The target is a GNAT family acetyltransferase from the Terrabacteria group: MKLEMREDRAVLIDDEKVVAYCSFVEEKDVWMIEHTVVDEAYQGQGLAKKVFLKVVQEARKQGKKIVPICSYAIHQFEKDESLKDVLKG

The starting nanobody, numbered sequentially along its chain: QVQLVETGGGLVQAGGSLRLSCAASGNISSIDLMGWFRQAPGKQRELVAAISSGGLIVYADSVKGRFTISRDNTKGSVYLQMNSLKPEDTAVYYCAASVPVGGYYSKFYWGRGTQVTVSS

Predicted complex (target, then binder):
Amino acid sequence: MKLEMREDRAVLIDDEKVVAYCSFVEEKDVWMIEHTVVDEAYQGQGLAKKVFLKVVQEARKQGKKIVPICSYAIHQFEKDESLKDVLKG
Amino acid sequence: QVQLVETGGGLVQAGGSLRLSCAASGNISSIDLMGWFRQAPGKQRELVAAISSGGLIVYADSVKGRFTISRDNTKGSVYLQMNSLKPEDTAVYYCAASVPVGGYYSKFYWGRGTQVTVSS
């Protein structure tokens, strides 16, 4: 599988098919993570975390802050103290 | 399914206060995020404040220190206390709620909105 950053999302690609993604909308200096999606056939393999963390990594690199909107992102920010540096304060 | 009804909007003078309430009905035990968005004429809808069932809170920079979000998970209600209101806070305020669905999908539900008008 290929992990790839696009303009508004991180994607995981298996055999030319996007099987997971984490998408955001940029407003001013923040990334609002609106969707974290895993293809039903690929669930249970940790793919949501891979695409989510790719977005976090890119936000850190670009000096952006994150507002978690989707339930997956919210729960990650609730349970993982190491993400506090990118949480919009 | 979830339905959201906002109350508490109105006309207020600059420097004044308003309290918005949003009541959820339907499958409220599955709601994760509740929050408030607003849209002024000619502008994009923007996040104002949101609160998760686990207590994570976020605010837009423009409202920090003036607005306070709170939530009653048992009633499925979210509240927005708006103090020190400014004319630029004038907008339609929408309640929103997210519900996790199969996999890692979330579905958003939106209220019909309540008008807040702040006169100078």

All structures and binding effects described here are computed predictions, not measurements.

What happens on changing the nanobody's tyrosine 104 to tryptophan?

Predicted binding is essentially unchanged, and the starting design remains the parent. In CDR3, Tyr104 rests against the target's Val38, Ala48 and Tyr72. The larger ring keeps these partners and adds Thr36, but the binder's Asp32 loses its hydrogen bond to target Ser71, possibly offsetting the gain.

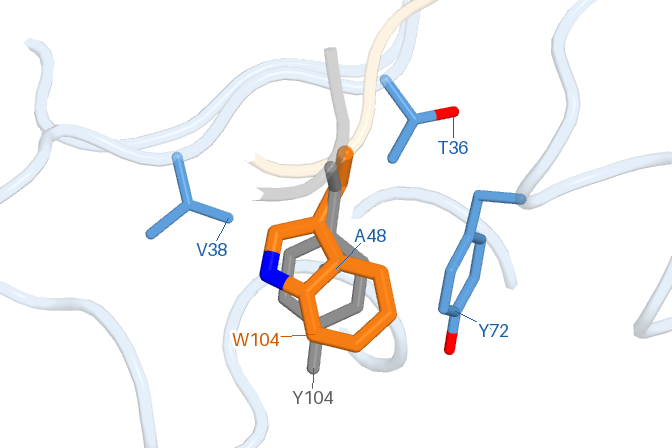
Tyrosine 104 (gray) to tryptophan (orange), with target Thr36, Val38, Ala48 and Tyr72 in blue. Each close-up shows one of several predicted models, with close polar atoms joined by dashes; the text goes by what most predictions agree on, which may be fewer bonds.

What about aspartate 32 to tryptophan with leucine 56 to valine?

This mutant comes out behind in the prediction and is dropped. In the parent, Asp32 of CDR1 hydrogen bonds to target Ser71, while Leu56 of CDR2 lies against target Leu87. The mutant cannot be placed reliably, so contacts cannot show which replacement is responsible.

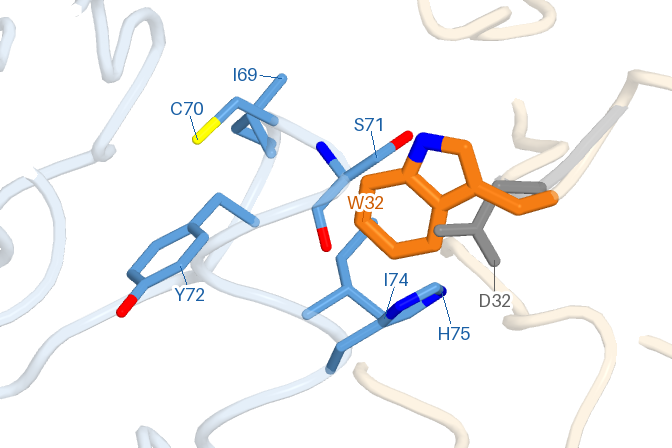
Aspartate 32 to tryptophan, overlaid on the parent's pose, with target Ser71, Ile74 and His75.

How does aspartate 32 to leucine fare alongside glycine 103 to lysine?

Predicted affinity is about the same, so the parent stays. Leu32 removes a negative charge near target Glu78 and trades a hydrogen bond for packing against target Ser71, Ile74 and His75, perhaps an even exchange. In CDR3, Lys103 makes little contact, like the glycine before it, while Tyr104 now reaches target Gln43.

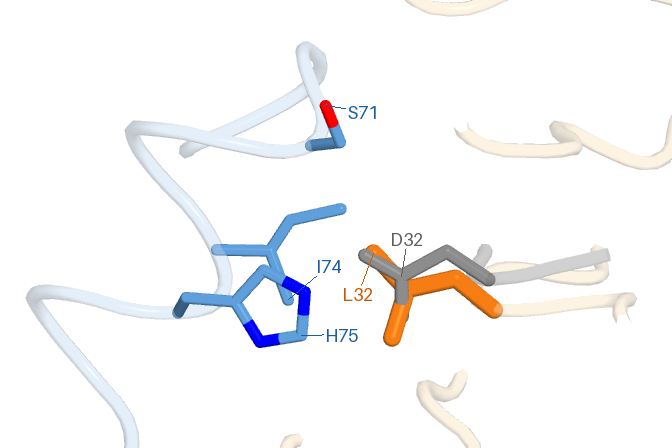
Aspartate 32 to leucine, with target Ser71, Ile74 and His75.

What comes of combining leucine 56 to glutamate, tyrosine 59 to arginine and serine 98 to asparagine?

Predicted binding is sharply reduced, and none is kept. The parent's Tyr59 and Ser98 only graze the target, whereas Leu56 contacts target Leu87. Putting a charge against that hydrophobic side chain may be costly, but with three replacements and no dependable pose, the cause is uncertain.

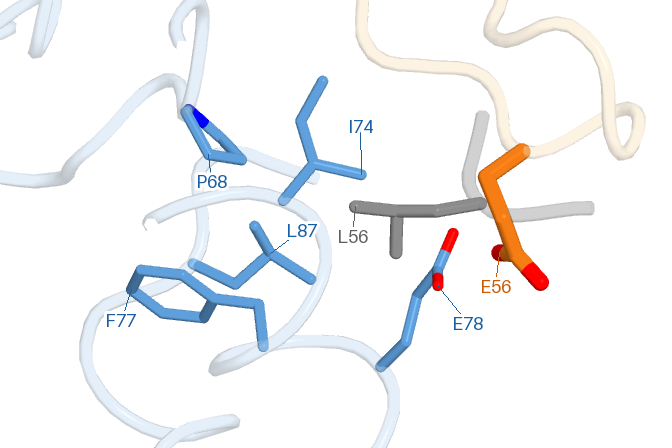
Leucine 56 to glutamate, with target Phe77, Glu78 and Leu87.

What does aspartate 32 to phenylalanine do alone?

It is predicted to weaken binding and is set aside. No trustworthy pose shows what takes the place of the hydrogen bond to target Ser71. Both mutants with an aromatic residue here fall behind while the leucine mutant holds level, suggesting limited room beside this target helix.

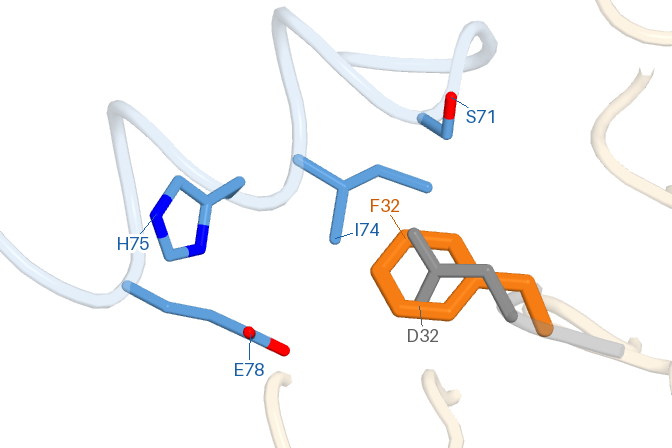
Aspartate 32 to phenylalanine, with target Ser71, Ile74, His75 and Glu78.

And leucine 56 to arginine, valine 58 to phenylalanine and tyrosine 105 to valine together?

Predicted affinity is far lower, and the parent stands. The replacements alter Leu56, which meets target Leu87, Tyr105, which meets target Val37, and the lightly engaged Val58. Lost packing is a plausible cause, but the mutant's position is too uncertain to confirm it.

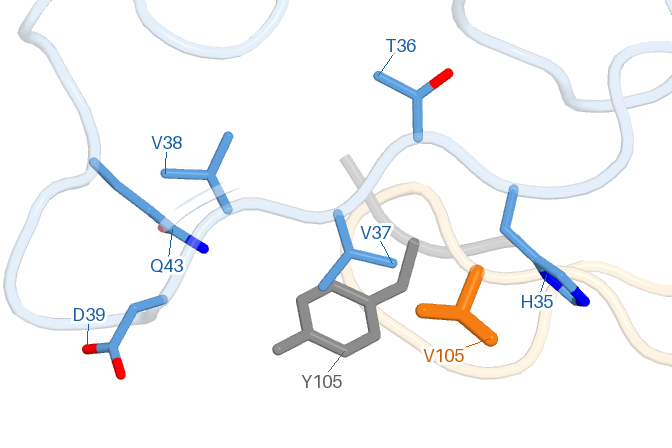
Tyrosine 105 to valine, with target His35, Thr36 and Val37.

What follows from tyrosine 59 to histidine plus tyrosine 105 to arginine?

Predicted binding is improved, and this mutant becomes the parent. His59 still only brushes target Lys88 and Gly89, and Arg105 preserves the contact with target Val37, presumably through its long aliphatic stem. The binder's Tyr104 gains a backbone-to-backbone hydrogen bond with target Thr36 but leaves Val38, and binder Asp32 loses its bond to target Ser71. The new backbone pairing may explain the gain, though neither replacement can be credited separately.

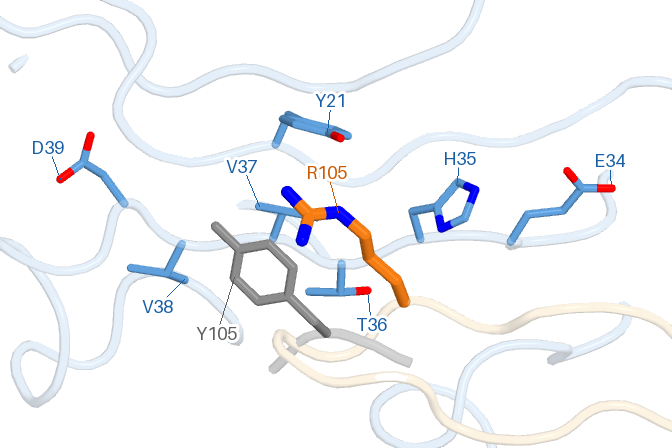
Tyrosine 105 to arginine, with target Glu34, His35, Thr36 and Val37.

How does valine 58 to methionine compare?

It comes out ahead in the prediction and is carried forward. In the parent, this CDR2 valine touches target Leu87 and Lys88. Methionine keeps both and extends to Val67 and Pro68, so its longer, flexible side chain probably fills this largely hydrophobic patch better. The binder's Asp61 also no longer sits near the like-charged target Asp29.

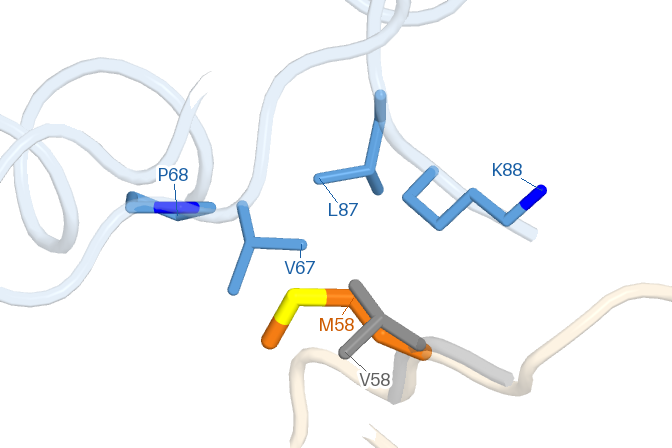
Valine 58 to methionine, with target Val67, Pro68, Leu87 and Lys88.

What is the effect of serine 106 to alanine?

The replacement is predicted to strengthen binding and joins the parent. Ser106 in CDR3 contacts target Cys70 and hydrogen bonds to the backbone of Ser71. Alanine gives up that bond but nestles against target Ile69 and Cys70, while its backbone bonds to target His35 and the backbone of Glu34. A small nonpolar side chain seems to let the loop settle against the target strand.

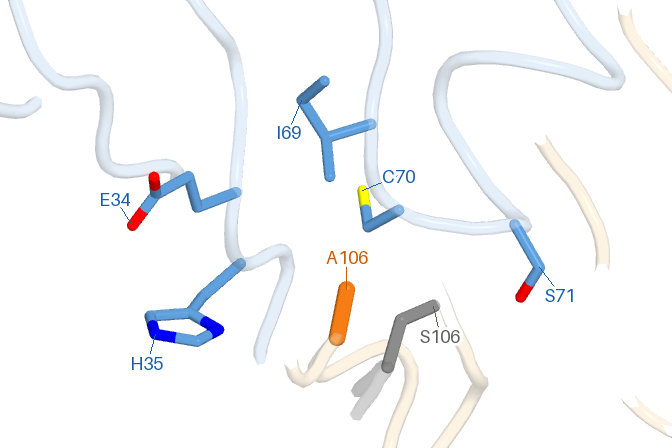
Serine 106 to alanine, with target Glu34, His35, Ile69 and Cys70.

Where does arginine 105 to asparagine lead?

The mutant falls far behind in the prediction, so arginine stays. Arg105 lies along target His35 and Val37, whereas the shorter asparagine hydrogen bonds to His35 and misses Val37. Despite some new contacts elsewhere, the binder's Tyr104 and Ser98 lose their bonds to the target backbone at Thr36 and Ile69. A long side chain here may help hold CDR3 in place.

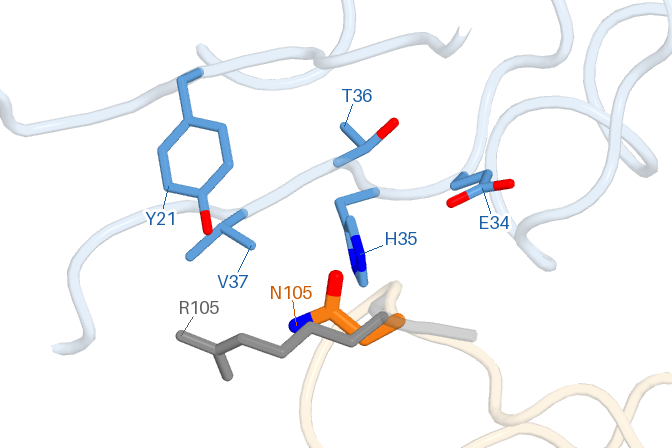
Arginine 105 to asparagine, with target His35, Thr36 and Val37.

What about leucine 33 to valine, glycine 54 to asparagine and leucine 56 to isoleucine?

Predicted affinity is lower, and all three are discarded. Locally, little looks amiss: Val33 packs more closely than leucine against target Ile69 and Ile74, Asn54 bonds to target Glu78 as the glycine backbone did, and Ile56 keeps its neighbors. However, the binder's Ser52 and Ser98 lose their hydrogen bonds to target Glu78 and Ile69, which may account for the decline.

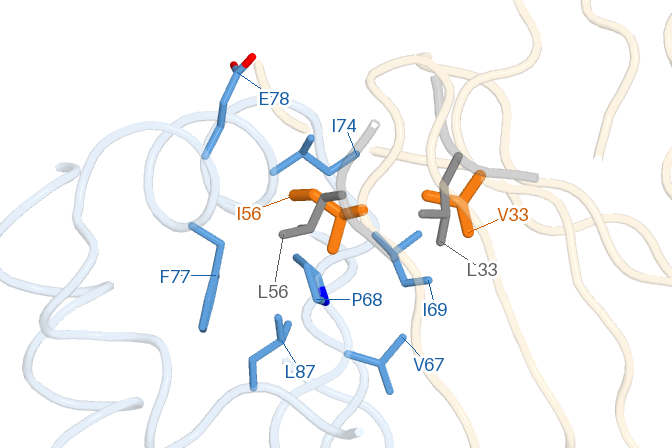
Leucine 56 to isoleucine and leucine 33 to valine, with target Ile69, Ile74, Phe77 and Leu87.

How does serine 98 to isoleucine fare?

Predicted binding holds level, and the parent is retained. This CDR3 residue exchanges a hydrogen bond to the backbone of target Ile69 for packing against the same residue. In the framework, Asp61 gains a salt bridge to target Lys88 while Arg45 loses one to target Glu27, so the effects appear to cancel.

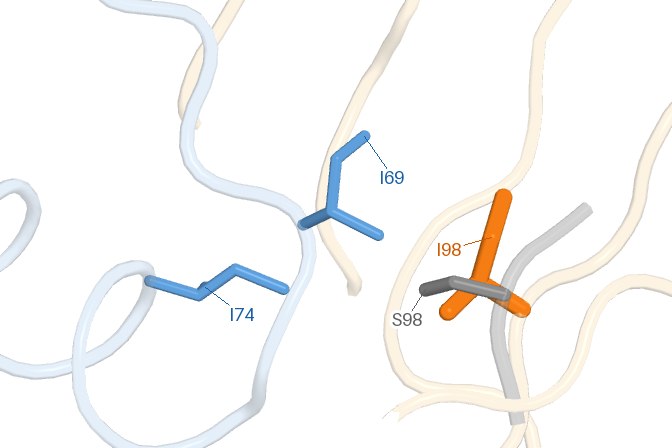
Serine 98 to isoleucine, with target Ile69 and Ile74.

What do serine 52 to asparagine, glycine 103 to leucine and alanine 106 to arginine do together?

They are predicted to weaken binding greatly and are not adopted. The parent's Ser52 bonds to target Glu78, Gly103 makes scant contact, and Ala106 fits against target Ile69 and Cys70. Arginine may be too large for that spot, but no reliable pose emerges and the other replacements could contribute.

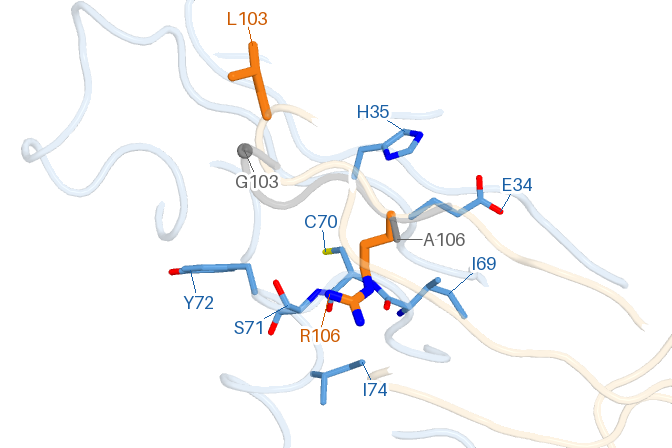
Alanine 106 to arginine and glycine 103 to leucine, overlaid on the parent's pose, with target Glu34, His35, Ile69 and Cys70.

And leucine 56 to arginine by itself?

Predicted affinity is much lower, so leucine remains. In the parent it sits against target Phe77, Glu78 and Leu87, while the mutant finds no convincing placement. This single replacement suggests that the patch needs nonpolar packing more than a positive partner for Glu78.

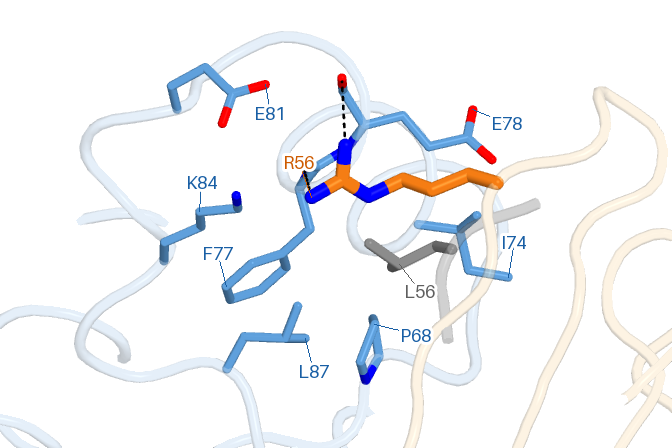
Leucine 56 to arginine, with target Phe77, Glu78 and Leu87.

What results from tyrosine 104 to tryptophan with phenylalanine 108 to valine?

The pair comes out ahead in the prediction, giving a new parent. Trp104 retains the backbone bond to target Thr36 and the packing against Thr36 and Tyr72, and adds Ala48. Val108 largely gives up phenylalanine's contacts with target Met32 and Ile69. Tryptophan alone makes little difference in the starting design, so the gain could reflect valine, the combination or the intervening replacements.

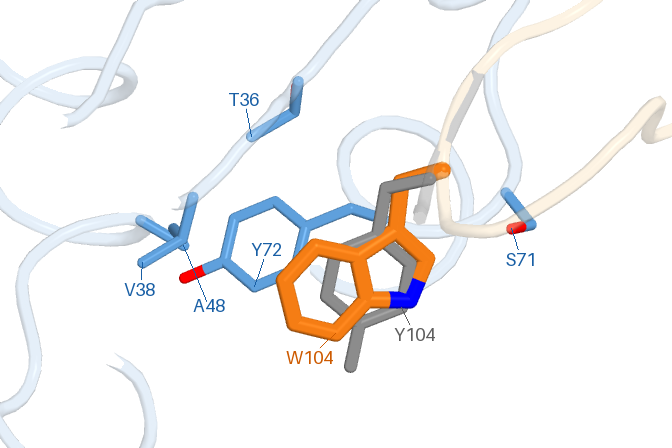
Tyrosine 104 to tryptophan, with target Thr36, Ala48 and Tyr72.

How do aspartate 32 to leucine, serine 52 to threonine and valine 101 to isoleucine compare?

Predicted binding is improved, and all three are kept. Where Asp32 touches target Ile74, leucine also covers Cys70 and Ser71. Thr52 preserves the hydrogen bond to target Glu78 and adds contact with Ile74, while Ile101 only skims target His35, where valine has no steady contact. The binder's Leu33 and Val108 now meet target Ile69, although Ala106 loses its bond to target His35. Broader nonpolar coverage probably helps, but the individual contributions are unresolved.

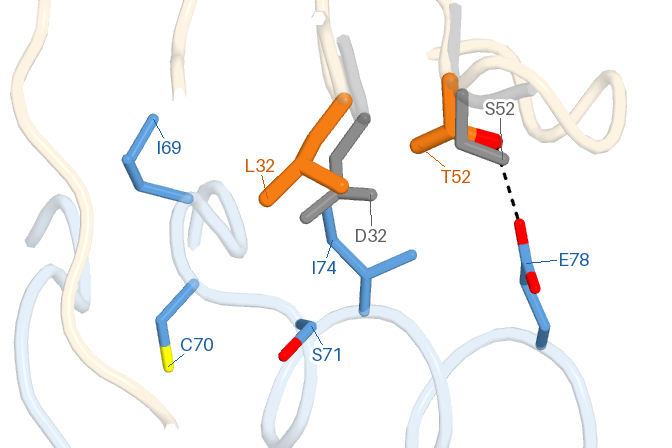
Aspartate 32 to leucine and serine 52 to threonine, with target Cys70, Ser71, Ile74 and Glu78.

Which design is best overall?

It is this last mutant, with predicted affinity far higher than the starting nanobody's: QVQLVETGGGLVQAGGSLRLSCAASGNISSILLMGWFRQAPGKQRELVAAITSGGLIMHADSVKGRFTISRDNTKGSVYLQMNSLKPEDTAVYYCAASVPIGGWRAKVYWGRGTQVTVSS

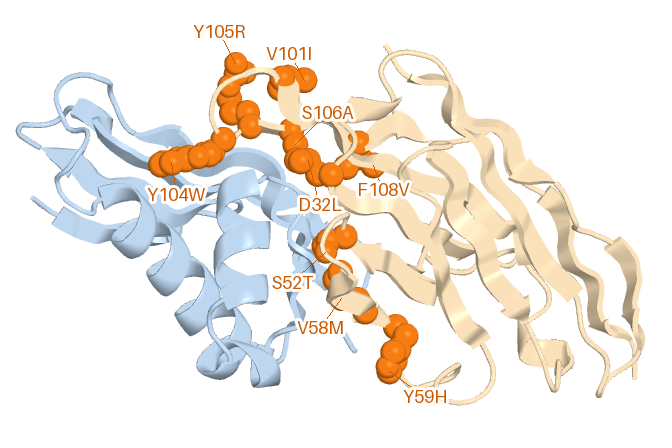
The final complex, with the target pale blue, the binder pale orange and the replaced side chains as orange spheres.

What does this target want from a binder?

The predictions favor nonpolar CDR2 side chains, with leucine at 56 against target Phe77 and Leu87, and methionine at 58 reaching target Val67 and Pro68. In CDR3, they favor backbone pairing with target Glu34 and Thr36, supported by a large aromatic at 104, a long side chain such as arginine at 105 and a small alanine at 106. With less direct evidence, they also favor leucine at 32 and hydroxyl side chains at 52 and 98, which bond to target Glu78 and the Ile69 backbone. They argue against a charge at binder position 56, an aromatic ring at 32, a short side chain at 105 and, more tentatively, bulk at 106.